Client: The target is a restriction endonuclease from Bacteroidales: MKDVCQLTDGEKKIGKGICLDAKYLRGKSSANVLNKGKFVYNGDNIILVDGENSGEVFTVPQDGYMGSTFKQLWLSSVMWKPYILAFILFYKEELRNSKRGAAIPHLNKELFYNLLIGIPPLAEQKRIACQINNLFQLIK

The starting nanobody, numbered sequentially along its chain, is: EVQLVESGGGLVQAGGSLRLSCAASGSTVSDNPMGWYRQAPGKQRVVVASIFISGFALYSNSVKGRFTISRDNAKNTVYLQMNSLKPEDTAVYYCWLNDPRRRLYWGQGTQVTVSS

Co-folded model of the target and the binder:
Amino acid sequence: MKDVCQLTDGEKKIGKGICLDAKYLRGKSSANVLNKGKFVYNGDNIILVDGENSGEVFTVPQDGYMGSTFKQLWLSSVMWKPYILAFILFYKEELRNSKRGAAIPHLNKELFYNLLIGIPPLAEQKRIACQINNLFQLIK
Amino acid sequence: EVQLVESGGGLVQAGGSLRLSCAASGSTVSDNPMGWYRQAPGKQRVVVASIFISGFALYSNSVKGRFTISRDNAKNTVYLQMNSLKPEDTAVYYCWLNDPRRRLYWGQGTQVTVSS
């Protein structure tokens, strides 16, 4: 996993921008405006690393500052991006359920980087990603 | 109508082995993603293993190296070989079949109990 996916901090930036916190990204609040922070762009992927929903991935819908509970995902171009994201979805509950003694769930970064991700041919990556996403949509 | 019938559960001592079977009818095991999930009392359902149409398999991290999913296309059956069983593996195990038309089927479940 560590060779194809990294947790990053976005771009440190000064200037007015929308706060992309979890409540806003779920449509549960209006956006706040910040004047500095860790900036991400439309189409980037960010992951919750703190709180009840640790391991949840969002696709950034607009440029803005990511909330403090997020890290940005860097995804290697050597693999199909939706395949890596589907792999994270498959392991989401294990990534959240770290038994490190914390009262509030956190992303298990050690497990995240040590996950073994298979590298099948591109056509198979597409099929696996589709099947994982379909399974988890139906299971919930 | 798609039907899934699980069997092979039971009581086993820690460190033991069981093989679960899921016999399918009304659908073909090689044409659909299949797998297993389990539910312990008072716990949420957890996906244990998946086998994809190509035969590629994924496992939850808690069972990786101990459990193996496989299929026998001639018998239209999916198996879960469970080795080195632990008390935390105690649950009802359900086979599932994910129809390409976005219908998920599952069976009645089979109880697995691992005593310490």

How does it sit on the target?

Consultant: All the structures and binding outcomes here are computed, not measured. The nanobody lies against a largely helical surface. From CDR2, Phe52, Phe56 and Leu58 cover a hydrophobic patch that includes target Phe87, Phe90, Ile128 and Ile132. From CDR3, Trp96 and Leu104 meet target Leu135. Hydrogen bonds link binder Ser54 to target Glu124, binder Asn98 to target Asn134, and the stretch from binder Tyr59 to Lys64 to target Tyr91 and Glu94.

Client: What does L104F, in CDR3, do as a first step?

Consultant: It is predicted to diminish binding. Leucine rests against target Leu135 and Leu138, while the phenylalanine variant has no reliable placement. Both are hydrophobic, so the ring's size or shape may be the difficulty.

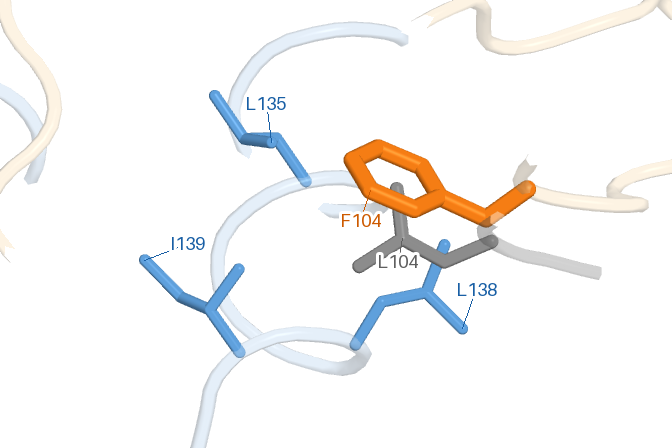
L104F beside target Leu135, Leu138 and Ile139, with the old side chain gray, the new one orange and target residues blue. Dashes in these pictures mark polar contacts in a single prediction; the discussion ignores those that don't recur across predictions.

Client: And F52H, in CDR2?

Consultant: That comes out behind in the prediction. Phe52 lies across target Ile128, Gln131 and Ile132, and with histidine the binding mode is uncertain. A smaller, more polar ring probably suits those isoleucines less well.

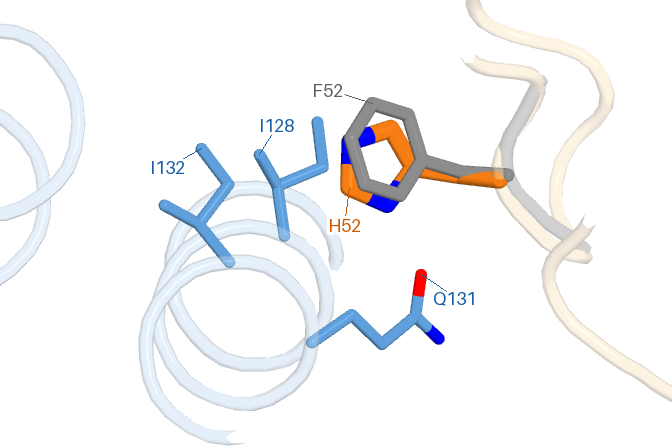
F52H laid onto the earlier design's pose, with target Ile128, Gln131 and Ile132.

Client: What about S54L, in the same loop?

Consultant: It is a poorer predicted binder. Serine hydrogen-bonds to target Glu124, and the leucine variant cannot be placed with confidence. Leucine would put greasy bulk beside a charged group.

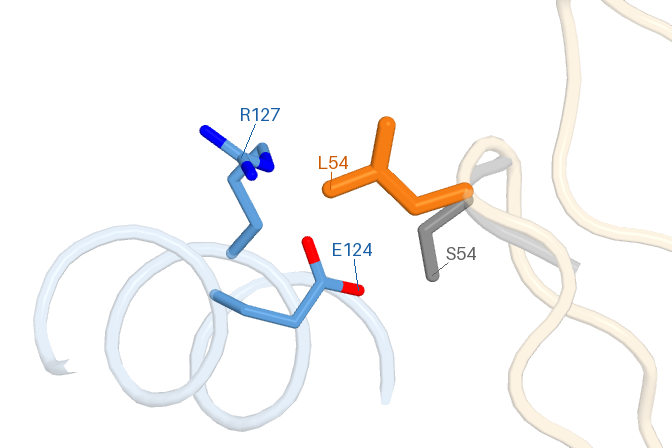
S54L laid onto the earlier design's pose, near target Glu124 and Arg127.

Client: How does F52V fare?

Consultant: It is expected to reduce affinity, and no dependable pose emerges. Valine is hydrophobic but probably too short to span target Ile128, Gln131 and Ile132 as phenylalanine does. The starting sequence remains the best design so far.

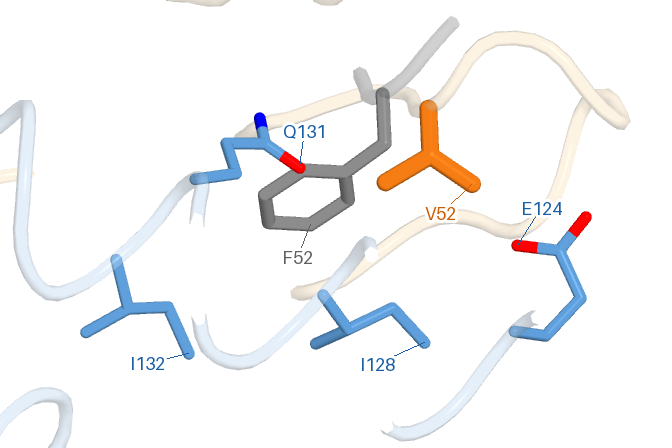
F52V with target Glu124, Ile128, Gln131 and Ile132.

Client: What happens with R102P, in CDR3?

Consultant: This edit is predicted to boost binding and is carried forward. Arginine had no lasting contact, whereas proline sits against target Asn134 and Leu138. Its compact ring may also steady the loop. The gain comes despite binder Lys64 losing its hydrogen bond to target Tyr91.

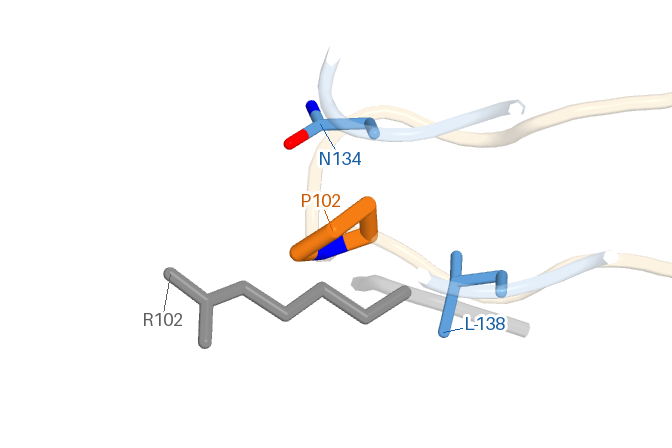
R102P beside target Asn134 and Leu138.

Client: And L104F on this new background?

Consultant: It is predicted to bind far more weakly. Leu104 now touches target Leu138 and Ile139, and phenylalanine again leaves the pose unresolved. Seeing this on both backgrounds suggests the site fits an aromatic ring poorly.

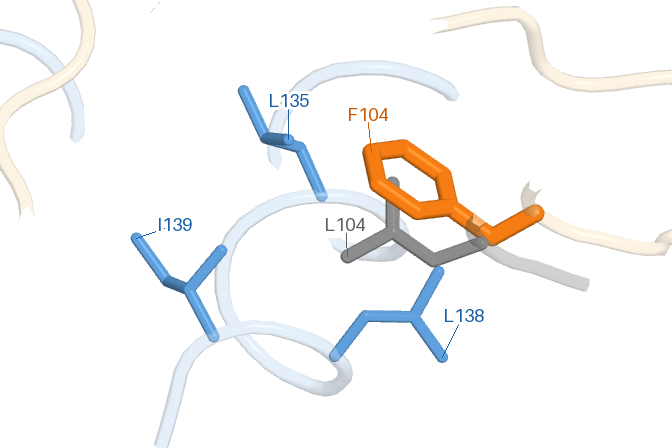
L104F with target Leu135, Leu138 and Ile139.

Client: What does S54G do?

Consultant: Predicted binding is about level, so serine stays. The hydrogen bond to target Glu124 disappears, and binder Tyr37, Val47 and Phe52 lose contact with target Ile139, Leu135 and Ile128, respectively. However, binder Ile53 gains packing and a backbone hydrogen bond with target Gln131, which may compensate.

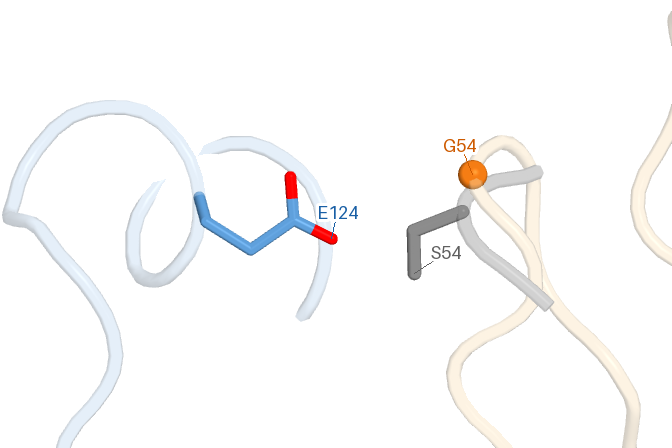
S54G beside target Glu124.

Client: And S54A?

Consultant: Alanine comes out behind in the prediction. It only grazes target Glu124, where serine made a hydrogen bond. It lacks the hydroxyl, and perhaps also the backbone freedom that lets a glycine loop find other contacts.

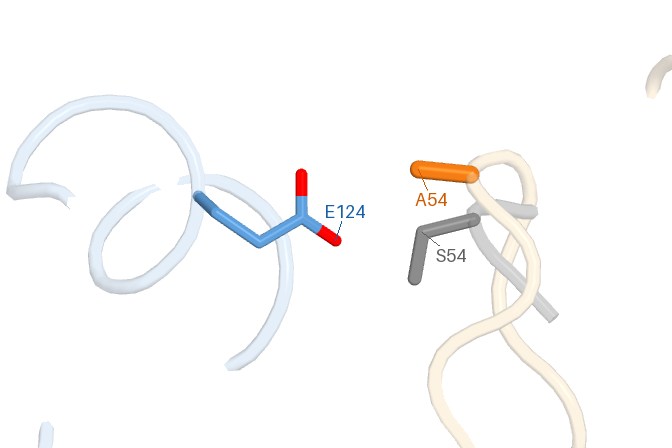
S54A beside target Glu124.

Client: How about P33L, in CDR1?

Consultant: It is expected to reduce affinity. Proline touches target Gln131, and leucine reaches Leu135 as well, but the pose shifts. In the binder's framework, Tyr37 loses target Ile139, and Val47 loses target Leu135 and Phe136. The local gain seems to cost packing elsewhere.

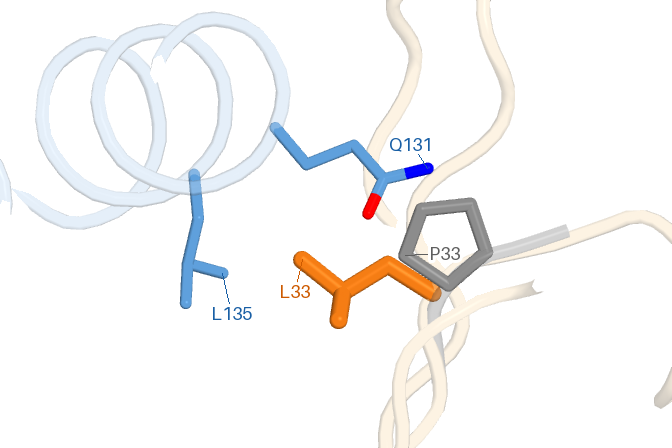
P33L with target Gln131 and Leu135.

Client: The next step combines I53L and Y59A in CDR2 with P102Y in CDR3. What follows?

Consultant: A much poorer predicted binder, with no trustworthy pose. Beforehand, binder Ile53 brushed target Gln131, the Tyr59 backbone bonded to target Tyr91, and Pro102 lay against target Asn134 and Leu138. The loss cannot be assigned to any single edit.

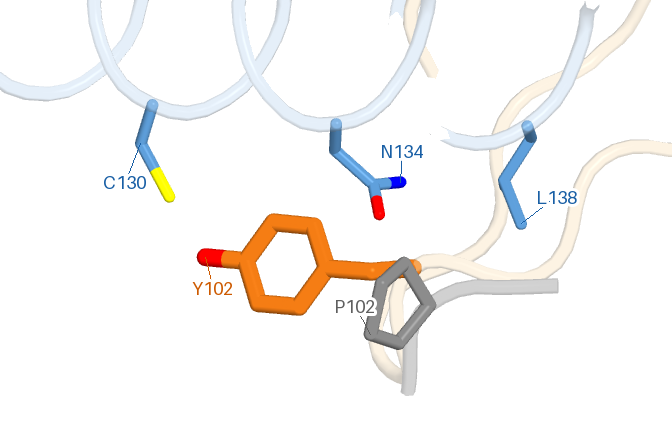
P102Y with target Cys130, Asn134 and Leu138.

Client: What about P33R?

Consultant: It is predicted to diminish binding sharply. Proline's contact with target Gln131 gives way to an uncertain placement. Together with the leucine result, this suggests little tolerance for a longer side chain, charged or not, or a need for proline's backbone shape.

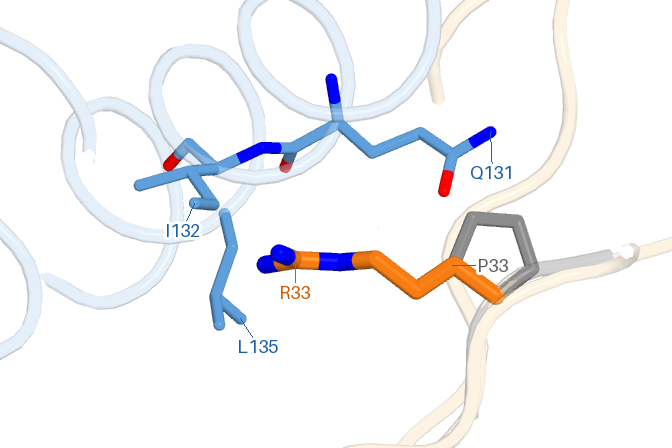
P33R laid onto the earlier design's pose, with target Gln131, Ile132 and Leu135.

Client: And N98S, in CDR3?

Consultant: That variant is predicted to bind more weakly. In the best design so far, Asn98 only skims target Gln131, Asn134, Leu135 and Leu138, and the shorter serine skims just Leu138. Such light contacts do not fully explain the result.

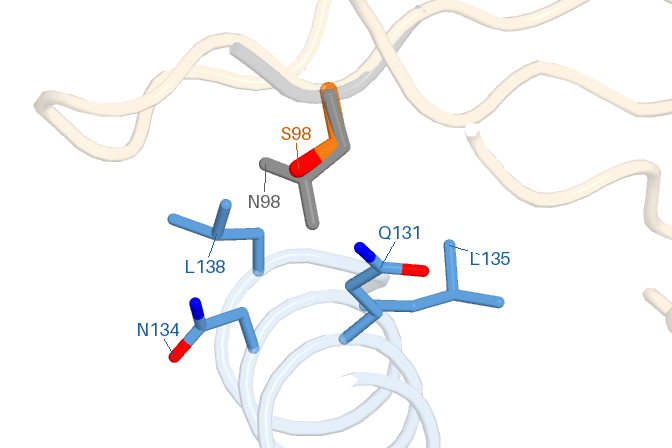
N98S with target Gln131, Asn134, Leu135 and Leu138.

Client: How does S54V compare?

Consultant: It comes out far behind in the prediction, without a settled pose. Valine cannot replace serine's hydrogen bond to target Glu124, and its branching may crowd the loop. Alanine, leucine and valine all suggest that a nonpolar side chain is unwelcome here.

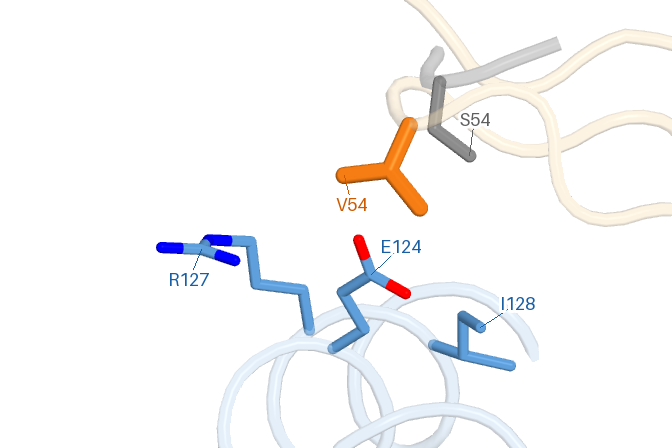
S54V with target Glu124, Arg127 and Ile128.

Client: What about S50I and I53F in CDR2, together with P102I?

Consultant: The set is expected to reduce affinity. Binder Ser50 lightly touched target Phe90 and Leu135, Ile53 grazed target Gln131, and Pro102 met target Asn134 and Leu138. The edits add hydrophobic bulk, but the resulting pose is unclear and their effects cannot be separated.

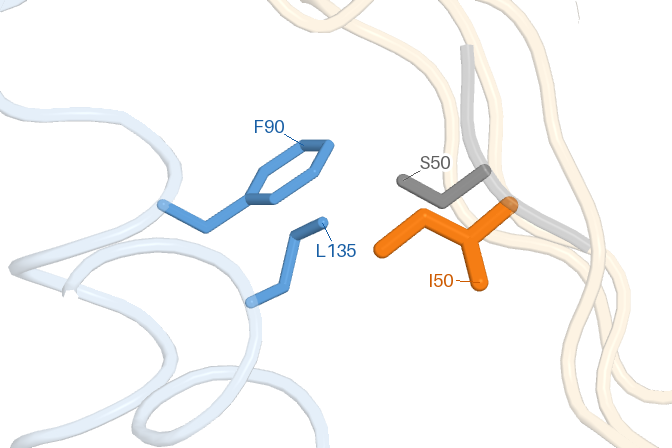
S50I with target Phe90 and Leu135.

Client: And L58M, in CDR2?

Consultant: It is predicted to bind more tightly, so L58M joins R102P in the best design so far. Leucine was by now contacting only target Phe90, while methionine reaches Phe87, Phe90, Tyr91 and Ile132. Its longer, flexible chain plausibly adapts to this aromatic patch. Binder Lys64 also regains its hydrogen bond to target Tyr91.

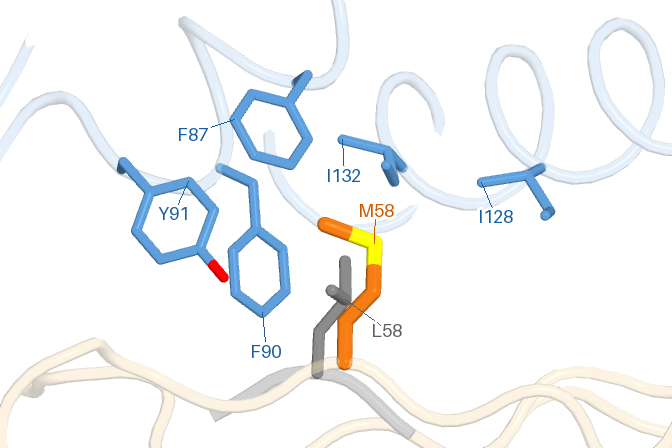
L58M with target Phe87, Phe90, Tyr91, Ile128 and Ile132.

Client: What does L104V do?

Consultant: It makes a far poorer predicted binder. Valine keeps the contact with target Leu138 but loses Ile139. Binder Val47 also loses target Leu135, and binder Pro102 loses target Asn134. With valine apparently too short and phenylalanine too bulky, leucine's shape seems to matter.

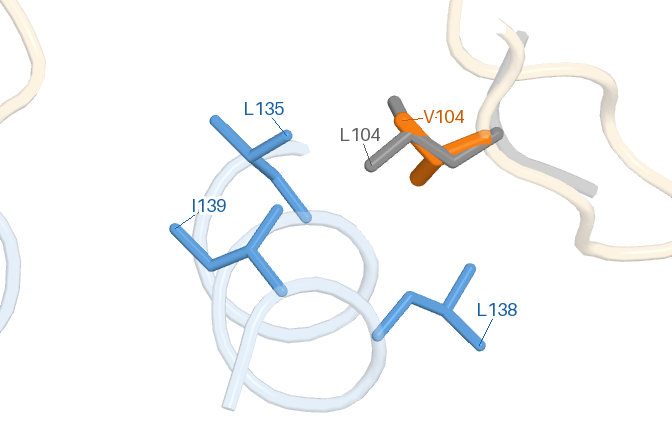
L104V with target Leu135, Leu138 and Ile139.

Client: How do I53S, S54G and A57I fare together in CDR2?

Consultant: They are expected to enhance affinity, and all are kept. Where Ile53 merely brushed target Gln131, Ser53 hydrogen-bonds to target Glu124 and Arg127, rests against Arg127, and bonds to Gln131 through its backbone. Gly54 replaces serine's bond to Glu124 with a backbone one, and binder Phe52 gains target Phe90 and Leu135. Neither alanine nor isoleucine at binder position 57 makes a lasting contact.

A small hydroxyl beside a flexible glycine may let the loop settle against the charged residues. Still, S54G alone was neutral on an earlier background and the other edits were never isolated, so the credit belongs to the set.

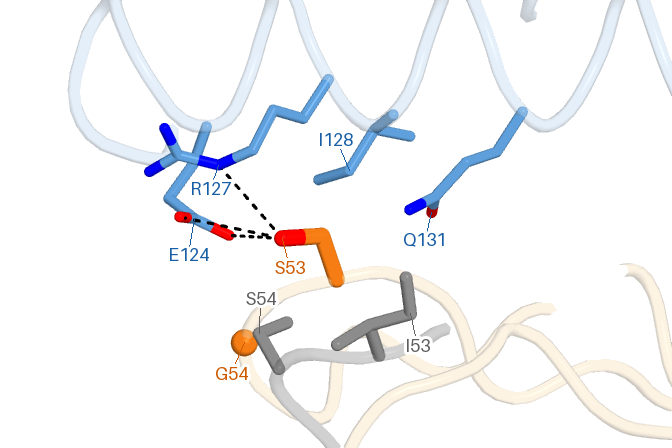
I53S and S54G with target Glu124, Arg127, Ile128 and Gln131.

Client: And F56V, in the same loop?

Consultant: Predicted binding is essentially unchanged, so phenylalanine stays. Valine keeps the contact with target Ile128 and gives up Gly118, suggesting that the ring's extra reach adds little.

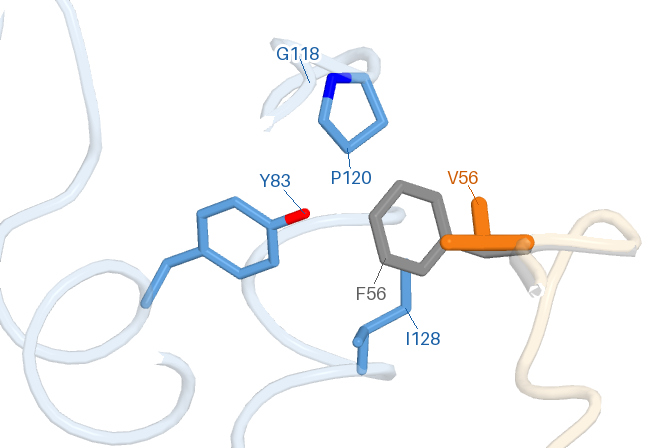
F56V with target Tyr83, Gly118, Pro120 and Ile128.

Client: Which design is best overall?

Consultant: The one carrying I53S, S54G, A57I, L58M and R102P. It comes out far ahead of the start in the prediction, with a confidently modelled interface.

Its sequence is: EVQLVESGGGLVQAGGSLRLSCAASGSTVSDNPMGWYRQAPGKQRVVVASIFSGGFIMYSNSVKGRFTISRDNAKNTVYLQMNSLKPEDTAVYYCWLNDPRPRLYWGQGTQVTVSS

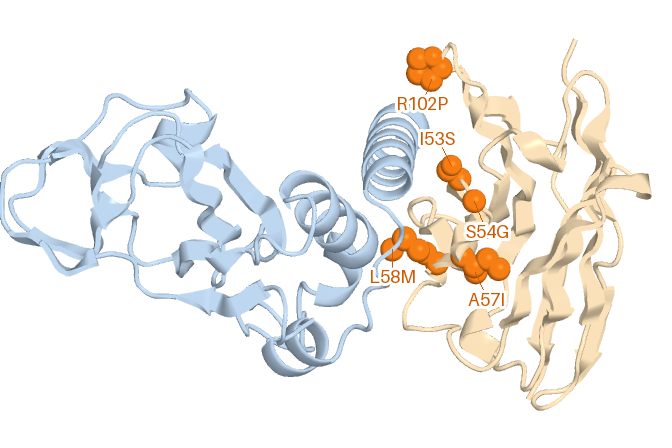
The whole final complex, with the target pale blue, the binder pale orange and side chains that differ from the start as orange spheres.

Client: So what does this target want from a binder?

Consultant: The predictions favor a closely fitted hydrophobic center. That means phenylalanine at binder position 52 over target Ile128 and Ile132, methionine at 58 among the target's aromatic rings, and leucine at 104 against target Leu138 and Ile139. Compact prolines suit 33 and 102, while 56 accepts phenylalanine or valine. Binder Tyr37, Val47 and Trp96 complete the packing, though they were never varied.

Near target Glu124 and Arg127, the predictions favor small residues that can hydrogen-bond, as Ser53 and the Gly54 backbone do in a loop that also carries Ile57. The modelled interface also retains backbone bonds from binder Tyr59 to target Tyr91 and from binder Asn61 and Ser62 to target Glu94, plus a bond from binder Arg45 to the backbone of target Ile139.

They disfavor nonpolar side chains at binder position 54, longer ones at 33, histidine or valine at 52, serine at 98, and phenylalanine or valine at 104. Hydrophobic bulk appears to help only where its shape fits the target and leaves the neighboring contacts intact.